The DUF507 family protein from Syntrophobacteraceae poses a mixed chemical problem. Its site combines a strand edge, whose backbone needs hydrogen-bond partners, with a helical surface where leucines and a tyrosine lie among charged side chains. A binder has to cover the greasy parts without stranding the polar ones.

Target sequence: MSRWMQIDIRLLPVYGPGGLRKVFPKIAAFLKERGYQRSLEQEPSLYHLVEVLERVRKDPNVPSPEKGDLEAAGFDRLVAVRDEARLHLLARRLNELDRSLYVLEDLFQDLERDLN

Starting binder, 70 residues: SEEEAVKRVNERFPKPKIEKIGNTFTLRGGLINPGQTRPPPPILEITVESNEKEIDVEKAEEAILRLADQ

Backbone model:
């Protein structure tokens, strides 16, 4: 059998002692009010938090004006950057992945600022 | 060399958290690039697993560095 090494890359949640709710209180409240409290408690990384927010957008129980609030705050750009990061993650391009995650962090700060 | 790999790892991942358990080497940290002035968040966990009984730390570090140097 040939010798081999396998590399796995995971993205960590890095929010500090107060967690996601302290860093992004409006996003956390938005999710809690729409029944996504359990997803918040799992403390997803910012990369995985985009997936949680996509579920809200697809959720038939969430009213259209509330989905519109998410879109008006720039959520589509967050999805585009997450998709770019996913390509880099799958290709093991660490530098590009890192840069995409910095952009994603900045965009989450913008979403938090702009979300009502 | 082993010494060179350790130096380069610490240059690319400031203050990394490293665990070695049997056939597995894990590094947790943020990547730093040349010219970067903003400190990296510790957002990556990179695990190297081998089919050997014990992981070769130097080879694991070199494999991670090859990804970082792409």
């Amino acid at each position: 059998m040939s010798r081999w090494m396998q590399i796995d890359i995971r993205l960590l949640p890095v929010y500090g002692p107060g967690g996601l709710r302290k860093v992004f209180p409006k996003i956390a409240a938005f999710l809690k009010e729409r029944g996504y409290q359990r997803s918040l408690e799992q403390e997803p990384s910012l990369y995985h938090l985009v997936e949680v927010l996509e579920r809200v957008r697809k959720d038939p129980n969430v009213p259209s004006p509330e989905k519109g609030d998410l879109e008006a705050a720039g959520f589509d750009r967050l999805v585009a950057v997450r998709d770019e990061a996913r390509l880099h993650l799958l290709a093991r391009r660490l530098n590009e992945l890192d840069r995409s995650l910095y952009v994603l962090e900045d965009l989450f700060q913008d979403l938090e600022r702009d979300l009502n | 060399s082993e010494e060179e790999a350790v130096k380069r790892v610490n240059e690319r991942f400031p203050k990394p958290k490293i665990e070695k358990i049997g056939n597995t080497f894990t590094l947790r940290g943020g990547l730093i690039n040349p010219g970067q002035t903003r400190p990296p968040p510790p957002i990556l966990e990179i695990t190297v697993e081998s089919n050997e009984k014990e992981i070769d730390v130097e080879k694991a570090e070199e494999a991670i560095l090859r990804l970082a140097d792409q």

All structures and binding effects here were computed, not measured. In the starting model, binder strand 3 paired with the target's strand, while the preceding loop and helix 2 reached the target's helix. Each mutant was made from, and compared with, the working design, meaning the best sequence up to that point. Substitutions always refer to the binder.

## Mutant 1: N51I

Loop residue N51 hydrogen-bonded to the backbone of target S2 and W4 and lay against R3 and W4. Once N51I was introduced, the design became a far weaker predicted binder. Isoleucine kept the main-chain bond and packing with W4 but lost the other contacts, and binder E52 lost its salt bridge to target R3. The amide probably anchored this end of the interface in a way that a hydrocarbon could not.

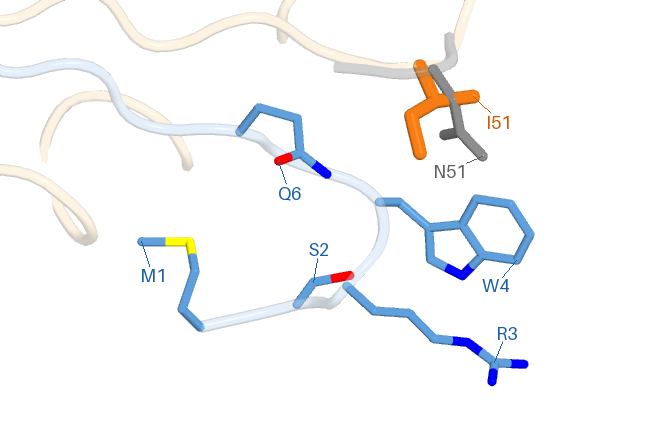
N51I near target M1, S2, R3, W4 and Q6, with the old side chain gray, the new one orange and target residues blue. Only one of the repeated predictions is pictured each time, with dashes for its possible hydrogen bonds; the description keeps to bonds found in a majority of the models.

## Mutant 2: P40A/E49Q

Loop residue P40 grazed target Y102, and E49 in strand 3 paired with target Q6. The P40A/E49Q form was predicted to perform on a par with the working design and was not kept. A40 rested on Y102, while Q49 preserved the pairing, a backbone interaction that presumably needed no particular charge.

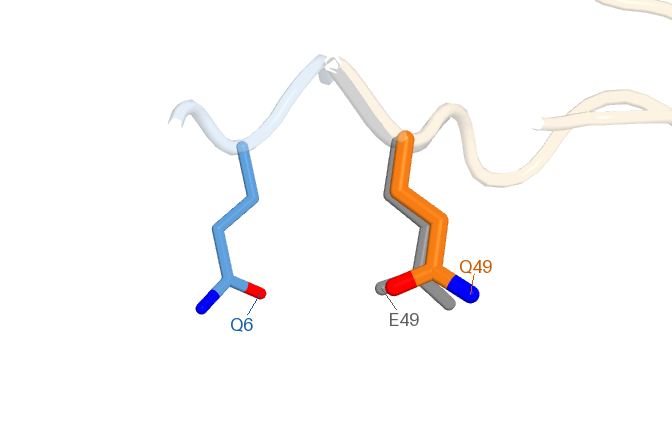
E49Q beside target Q6.

## Mutant 3: F13L/L67Q

Loop residue F13 had marginal contact with target L94, while L67 in helix 2 sat against target I7, R92 and L94. The computed effect of F13L/L67Q on binding was severely detrimental. No reliable pose emerged. Putting a polar amide into a hydrophobic patch was a plausible cause, although F13L may have contributed.

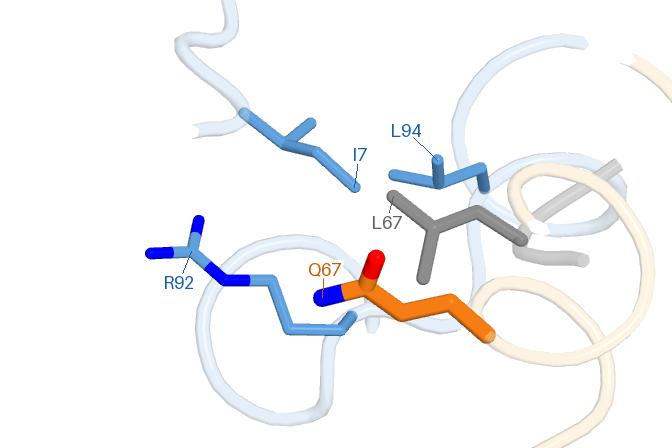
L67Q with target I7, R92 and L94.

## Mutant 4: I55Y/Q70L

Loop residue I55 touched target M5, and terminal Q70 hydrogen-bonded to the backbone of target R92. I55Y/Q70L was expected to lower affinity sharply. The complex could not be modelled with confidence, so crowding near M5 and a missing hydrogen bond remained guesses.

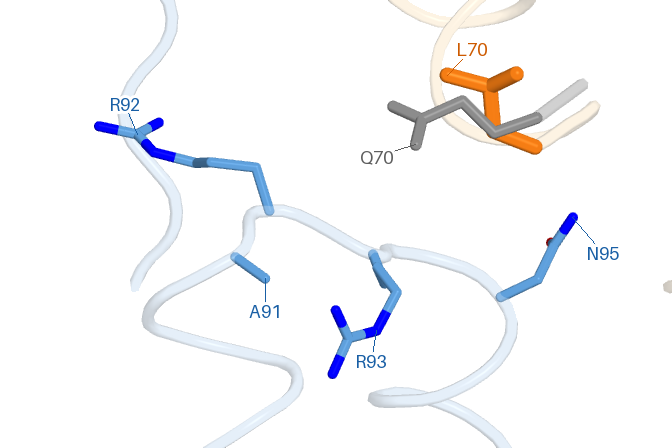
Q70L with target A91, R92, R93 and N95.

## Mutant 5: I46L/K59E

I46 in strand 3 contacted target L94, and K59 in helix 2 lay on target M5. The I46L/K59E form was predicted to grip more tightly and became the working design. L46 reached target I9 as well as L94, while E59 kept M5 and formed a salt bridge with target R3. Binder N33 also met target R99. Better hydrophobic fit and charge complementarity could both have helped, but neither was tested alone.

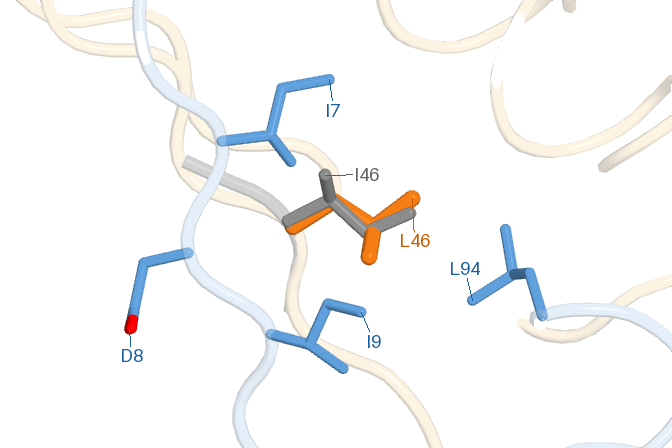
I46L with target I7, D8, I9 and L94.

## Mutant 6: N33M/I55S

Loop residues N33 and I55 rested on target R99 and M5, respectively. With N33M/I55S, modelled target engagement was greatly reduced. There was no trustworthy pose to inspect. Serine may have left M5 poorly covered, though methionine could also have disturbed its own loop.

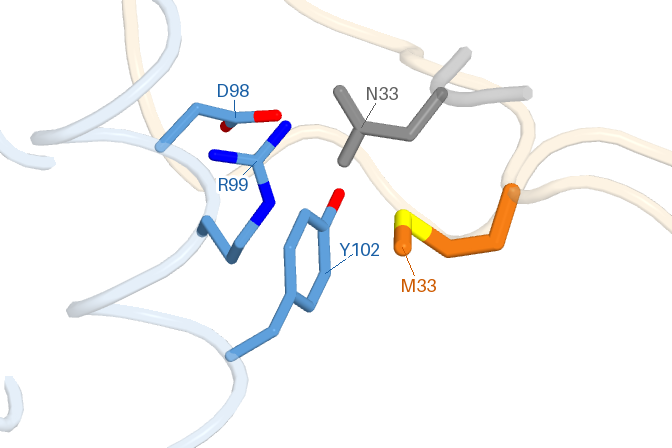
N33M with target D98, R99 and Y102.

## Mutant 7: N51Y/L67H

N51 held the target backbone at S2 and W4, while L67 covered target I7 and L94. Once N51Y/L67H was introduced, the design became a much weaker binder in the prediction. Its placement was uncertain. Both positions had figured in earlier losses, suggesting that these rings replaced the small amide or the aliphatic side chain poorly.

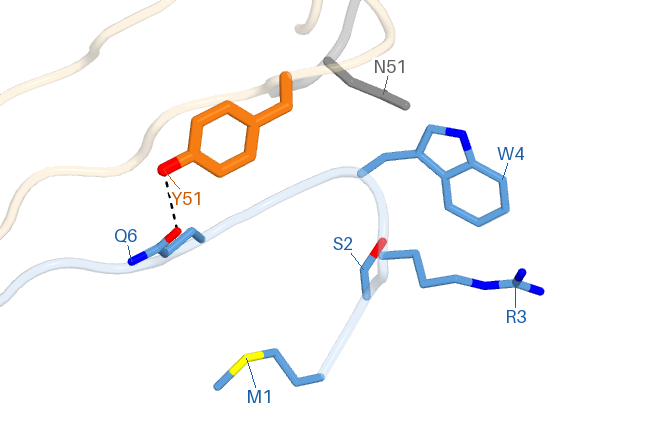
N51Y with target M1, S2, R3, W4 and Q6.

## Mutant 8: E45D

E45 in strand 3 made a backbone bond and a salt bridge with target R10, and lay across R10 and L12. The E45D form performed worse than the working design in the calculation. Aspartate kept the pairing and packing but lost the bridge. Meanwhile, target D98 traded its hydrogen bond with binder L31 for one with N33. The lost bridge need not have been the cause, since aspartate also tends to suit strands poorly.

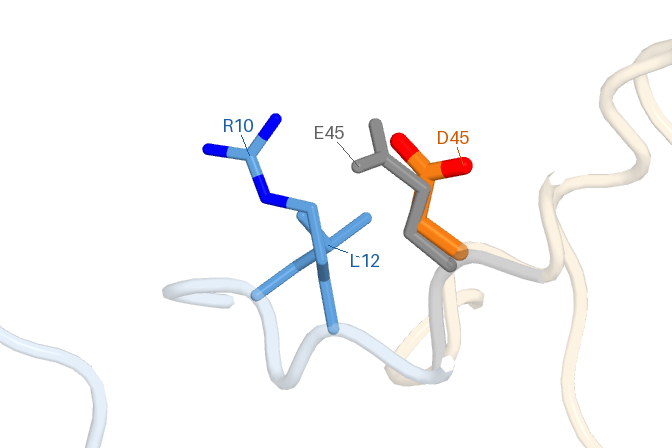
E45D beside target R10 and L12.

## Mutant 9: L31M/V48I

Loop residue L31 touched target L94, N95 and D98, while V48 in strand 3 touched target M5 and I7. The predicted effect of L31M/V48I was detrimental. Both replacements kept those neighbors, but the backbone at position 31 lost its hydrogen bond to D98. One or both shapes may have fitted less well despite similar hydrophobicity.

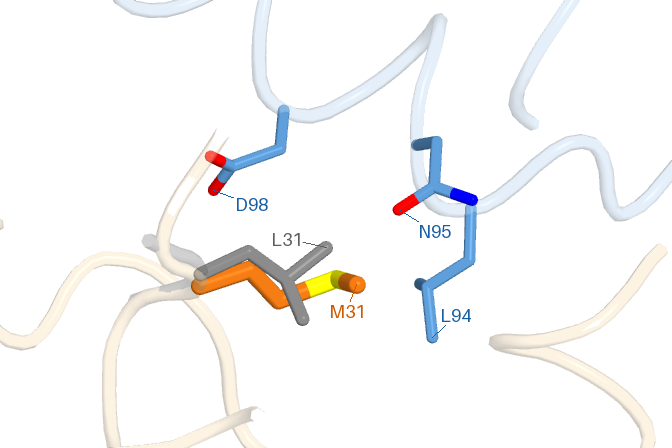
L31M with target L94, N95 and D98.

## Mutant 10: P42Y

P42, just before strand 3, only brushed target L12 and V14. P42Y was expected to raise affinity and was carried forward. The tyrosine nestled against target L11, D98 and L101 and hydrogen-bonded to D98. Binder N33 and R38 gained hydrogen bonds to target D98 and Y102, respectively, while binder R28 and L31 gave up some contacts. Tyrosine probably suited this mixed surface by offering a ring to the leucines and a hydroxyl to the carboxylate.

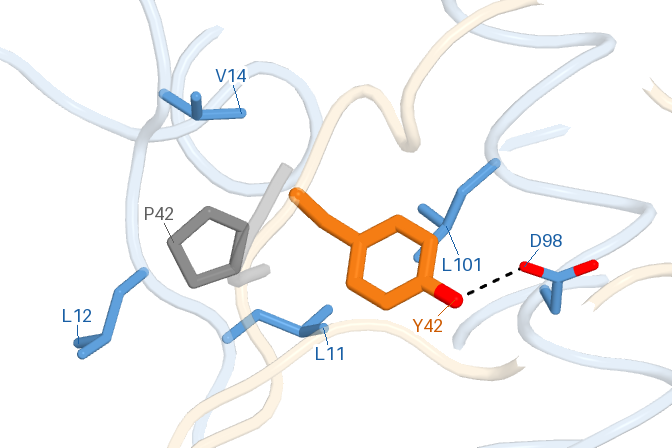
P42Y with target L11, L12, V14, D98 and L101, the earlier binder superimposed on the mutant's pose.

## Mutant 11: E59D

E59 bridged to target R3 and touched target M5. With E59D introduced, predicted binding became neither tighter nor weaker, so glutamate stayed. Aspartate kept both contacts, although binder S50 lost a hydrogen bond to target W4. Side-chain length seemed to matter little for this acid.

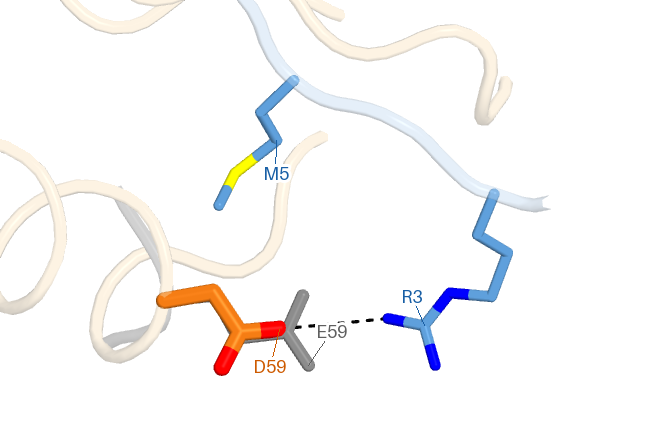
E59D beside target R3 and M5.

## Mutant 12: D56S

Loop residue D56 had only glancing contact with target R3 and M5. The D56S form was predicted to perform worse than the working design. Serine made no lasting target contact. Binder S50 and N51 lost hydrogen bonds to target W4 and S2, respectively, while binder E52 and K53 settled against W4. The cost was probably indirect, through a rearranged loop.

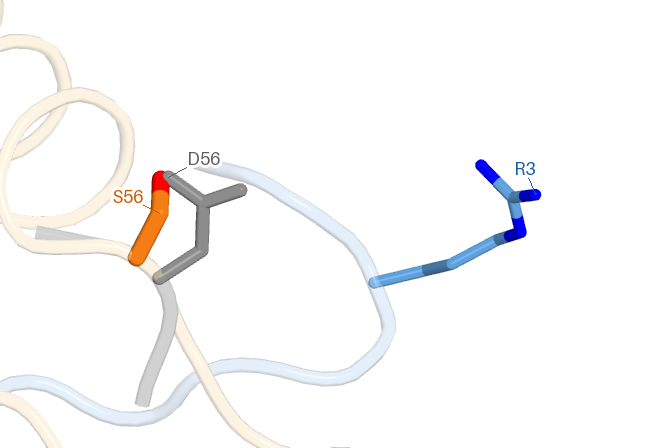
D56S near target R3.

## Mutant 13: D56N/A68K

D56 lay at the fringe of target R3 and M5, and A68 in helix 2 bonded through its backbone to target N95. The computed effect of D56N/A68K was unfavorable. N56 grazed M5, K68 still hydrogen-bonded to N95, and binder N33 lost its packing against target D98. These small changes did not clearly explain the result.

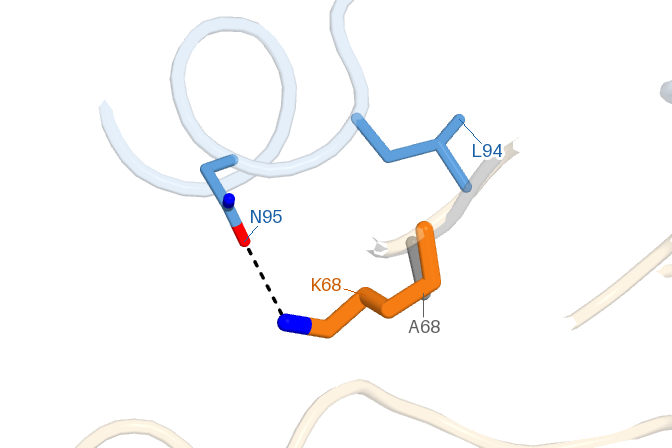
A68K beside target L94 and N95.

## Mutant 14: E45S

E45 paired and formed a salt bridge with target R10, and also touched target L12. E45S was expected to leave affinity intact and was not adopted. Serine kept the backbone bond and the L12 contact without the bridge. That charge pair thus looked dispensable, making strand preference a likelier explanation for E45D.

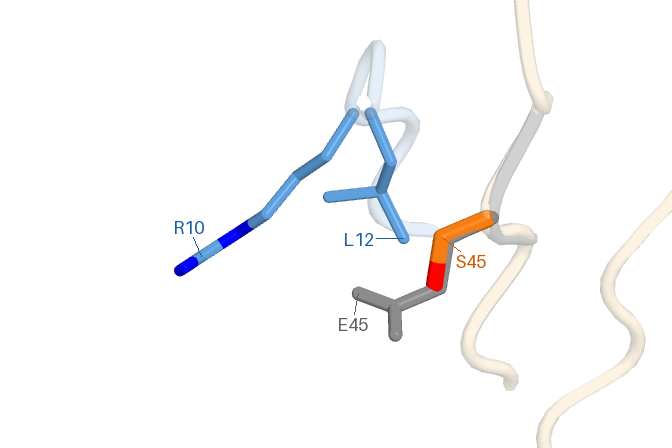
E45S beside target R10 and L12.

## Mutant 15: D56N

D56, which skimmed target R3 and M5, was now changed to asparagine alone. The D56N form gripped about as tightly in the model and was not kept. N56 had no stable target contact. Asparagine may have preserved the loop better than serine by resembling aspartate in shape, and its neutral result implicated A68K in the earlier pair.

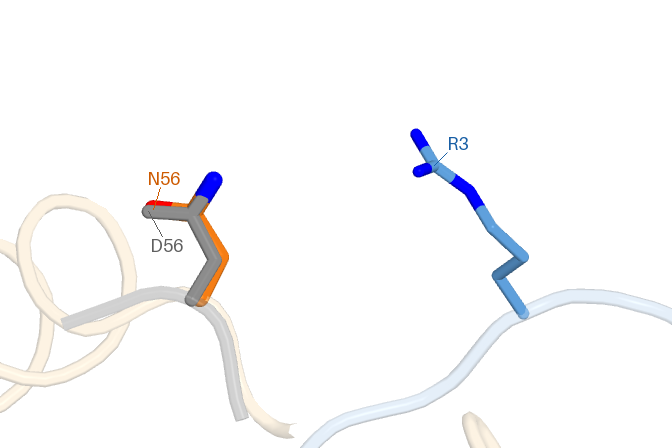
D56N near target R3.

## Mutant 16: L44K/A63S

L44 in strand 3 lightly touched target I9, R10, L11 and L97, and A63 in helix 2 just reached target I7. With L44K/A63S, predicted engagement fell steeply. No dependable pose was found. Added charge or polarity may have disrupted the interface or the binder's own core.

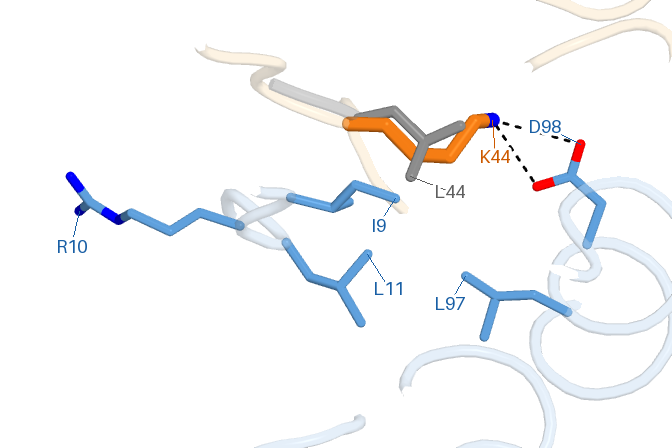
L44K with target I9, R10, L11, L97 and D98.

## Mutant 17: P14Y/E61L

Neither loop residue P14 nor E61 in helix 2 touched the target consistently. Once P14Y/E61L was introduced, the design became a tighter predicted binder, and both substitutions were kept. The new residues also stayed off the target, although binder L31 gained packing against target D98. Direct contacts did not explain the gain, which may have come through the binder's fold.

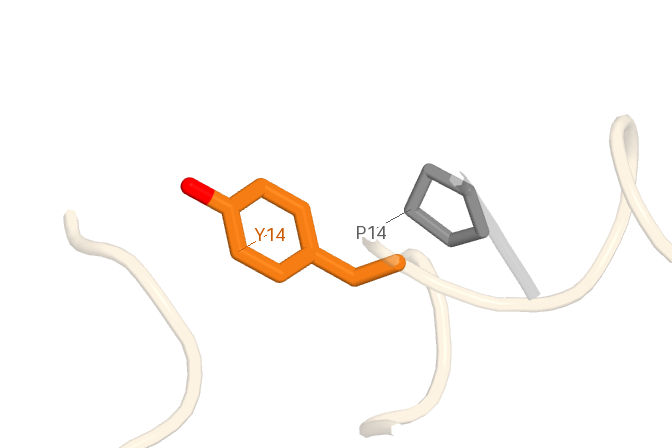
P14Y, with no target residue near enough to draw.

## Mutant 18: Q36F

Loop residue Q36 leaned on target Y102. The Q36F form was computed to perform on a par with the working design, so glutamine stayed. Phenylalanine met the same tyrosine, apparently gaining nothing from the aromatic pairing.

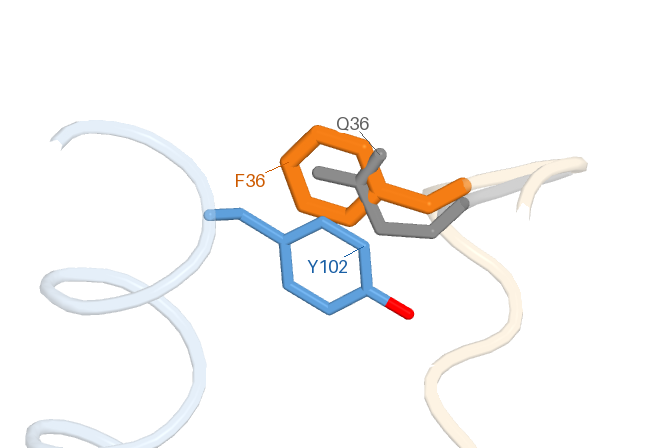
Q36F beside target Y102.

## Mutant 19: L31H/A68E

L31 contacted target L94 and D98, and the A68 backbone bonded to target N95. The predicted effect of L31H/A68E was strongly detrimental. H31 hydrogen-bonded to N95 but left L94, E68 lost the backbone bond, and binder S50 lost its bond to target W4. Uncovering L94 or shifting the helix end could each have been responsible.

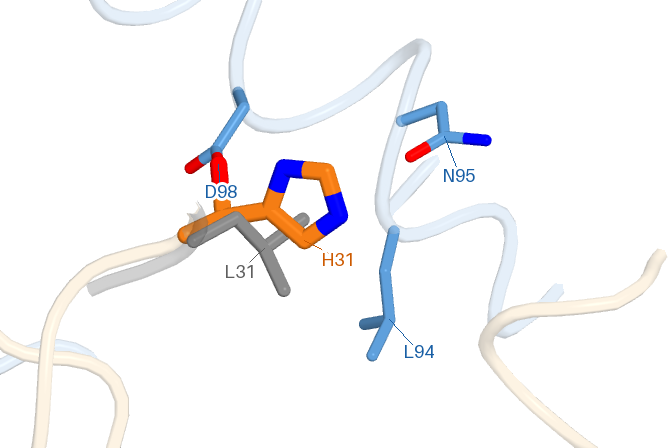
L31H with target L94, N95 and D98.

## The resulting design and what the target wants

The best design was mutant 17, which carried P14Y/P42Y/I46L/K59E/E61L. It was predicted to bind far better than the start, with a confidently modelled interface.

Final sequence: SEEEAVKRVNERFYKPKIEKIGNTFTLRGGLINPGQTRPPPYILELTVESNEKEIDVEEALEAILRLADQ

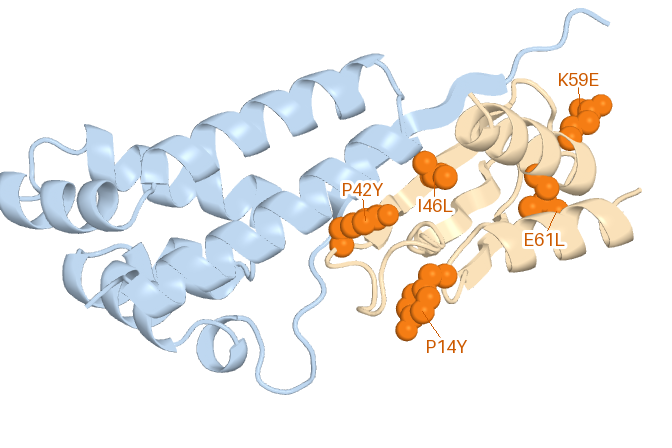
The final complex, with the target pale blue, the binder pale orange and side chains that differ from the start as orange spheres.

The predictions favored a binder whose backbone at 43, 45, 47, 49 and 51 paired with target L12, R10, D8, Q6 and W4. Around that ladder they favored aliphatic side chains, with binder L31, L46, V48, I55 and L67 covering target M5, I7, I9 and L94. The preferred polar partners were asparagine at 51 for the target's N-terminal backbone, an acid at 59 for target R3, and tyrosine at 42 for target D98 and its neighboring leucines. Binder R38 bridged to target E105 and D106 but was never varied.

Binder positions 36, 40 and 49 tolerated the substitutions tried. The predictions disfavored isoleucine at 51, aspartate at 45 and serine at 56. On the less certain evidence of paired substitutions, they also argued against charge at 68 and against polar replacements at 31, 44, 55 and 67.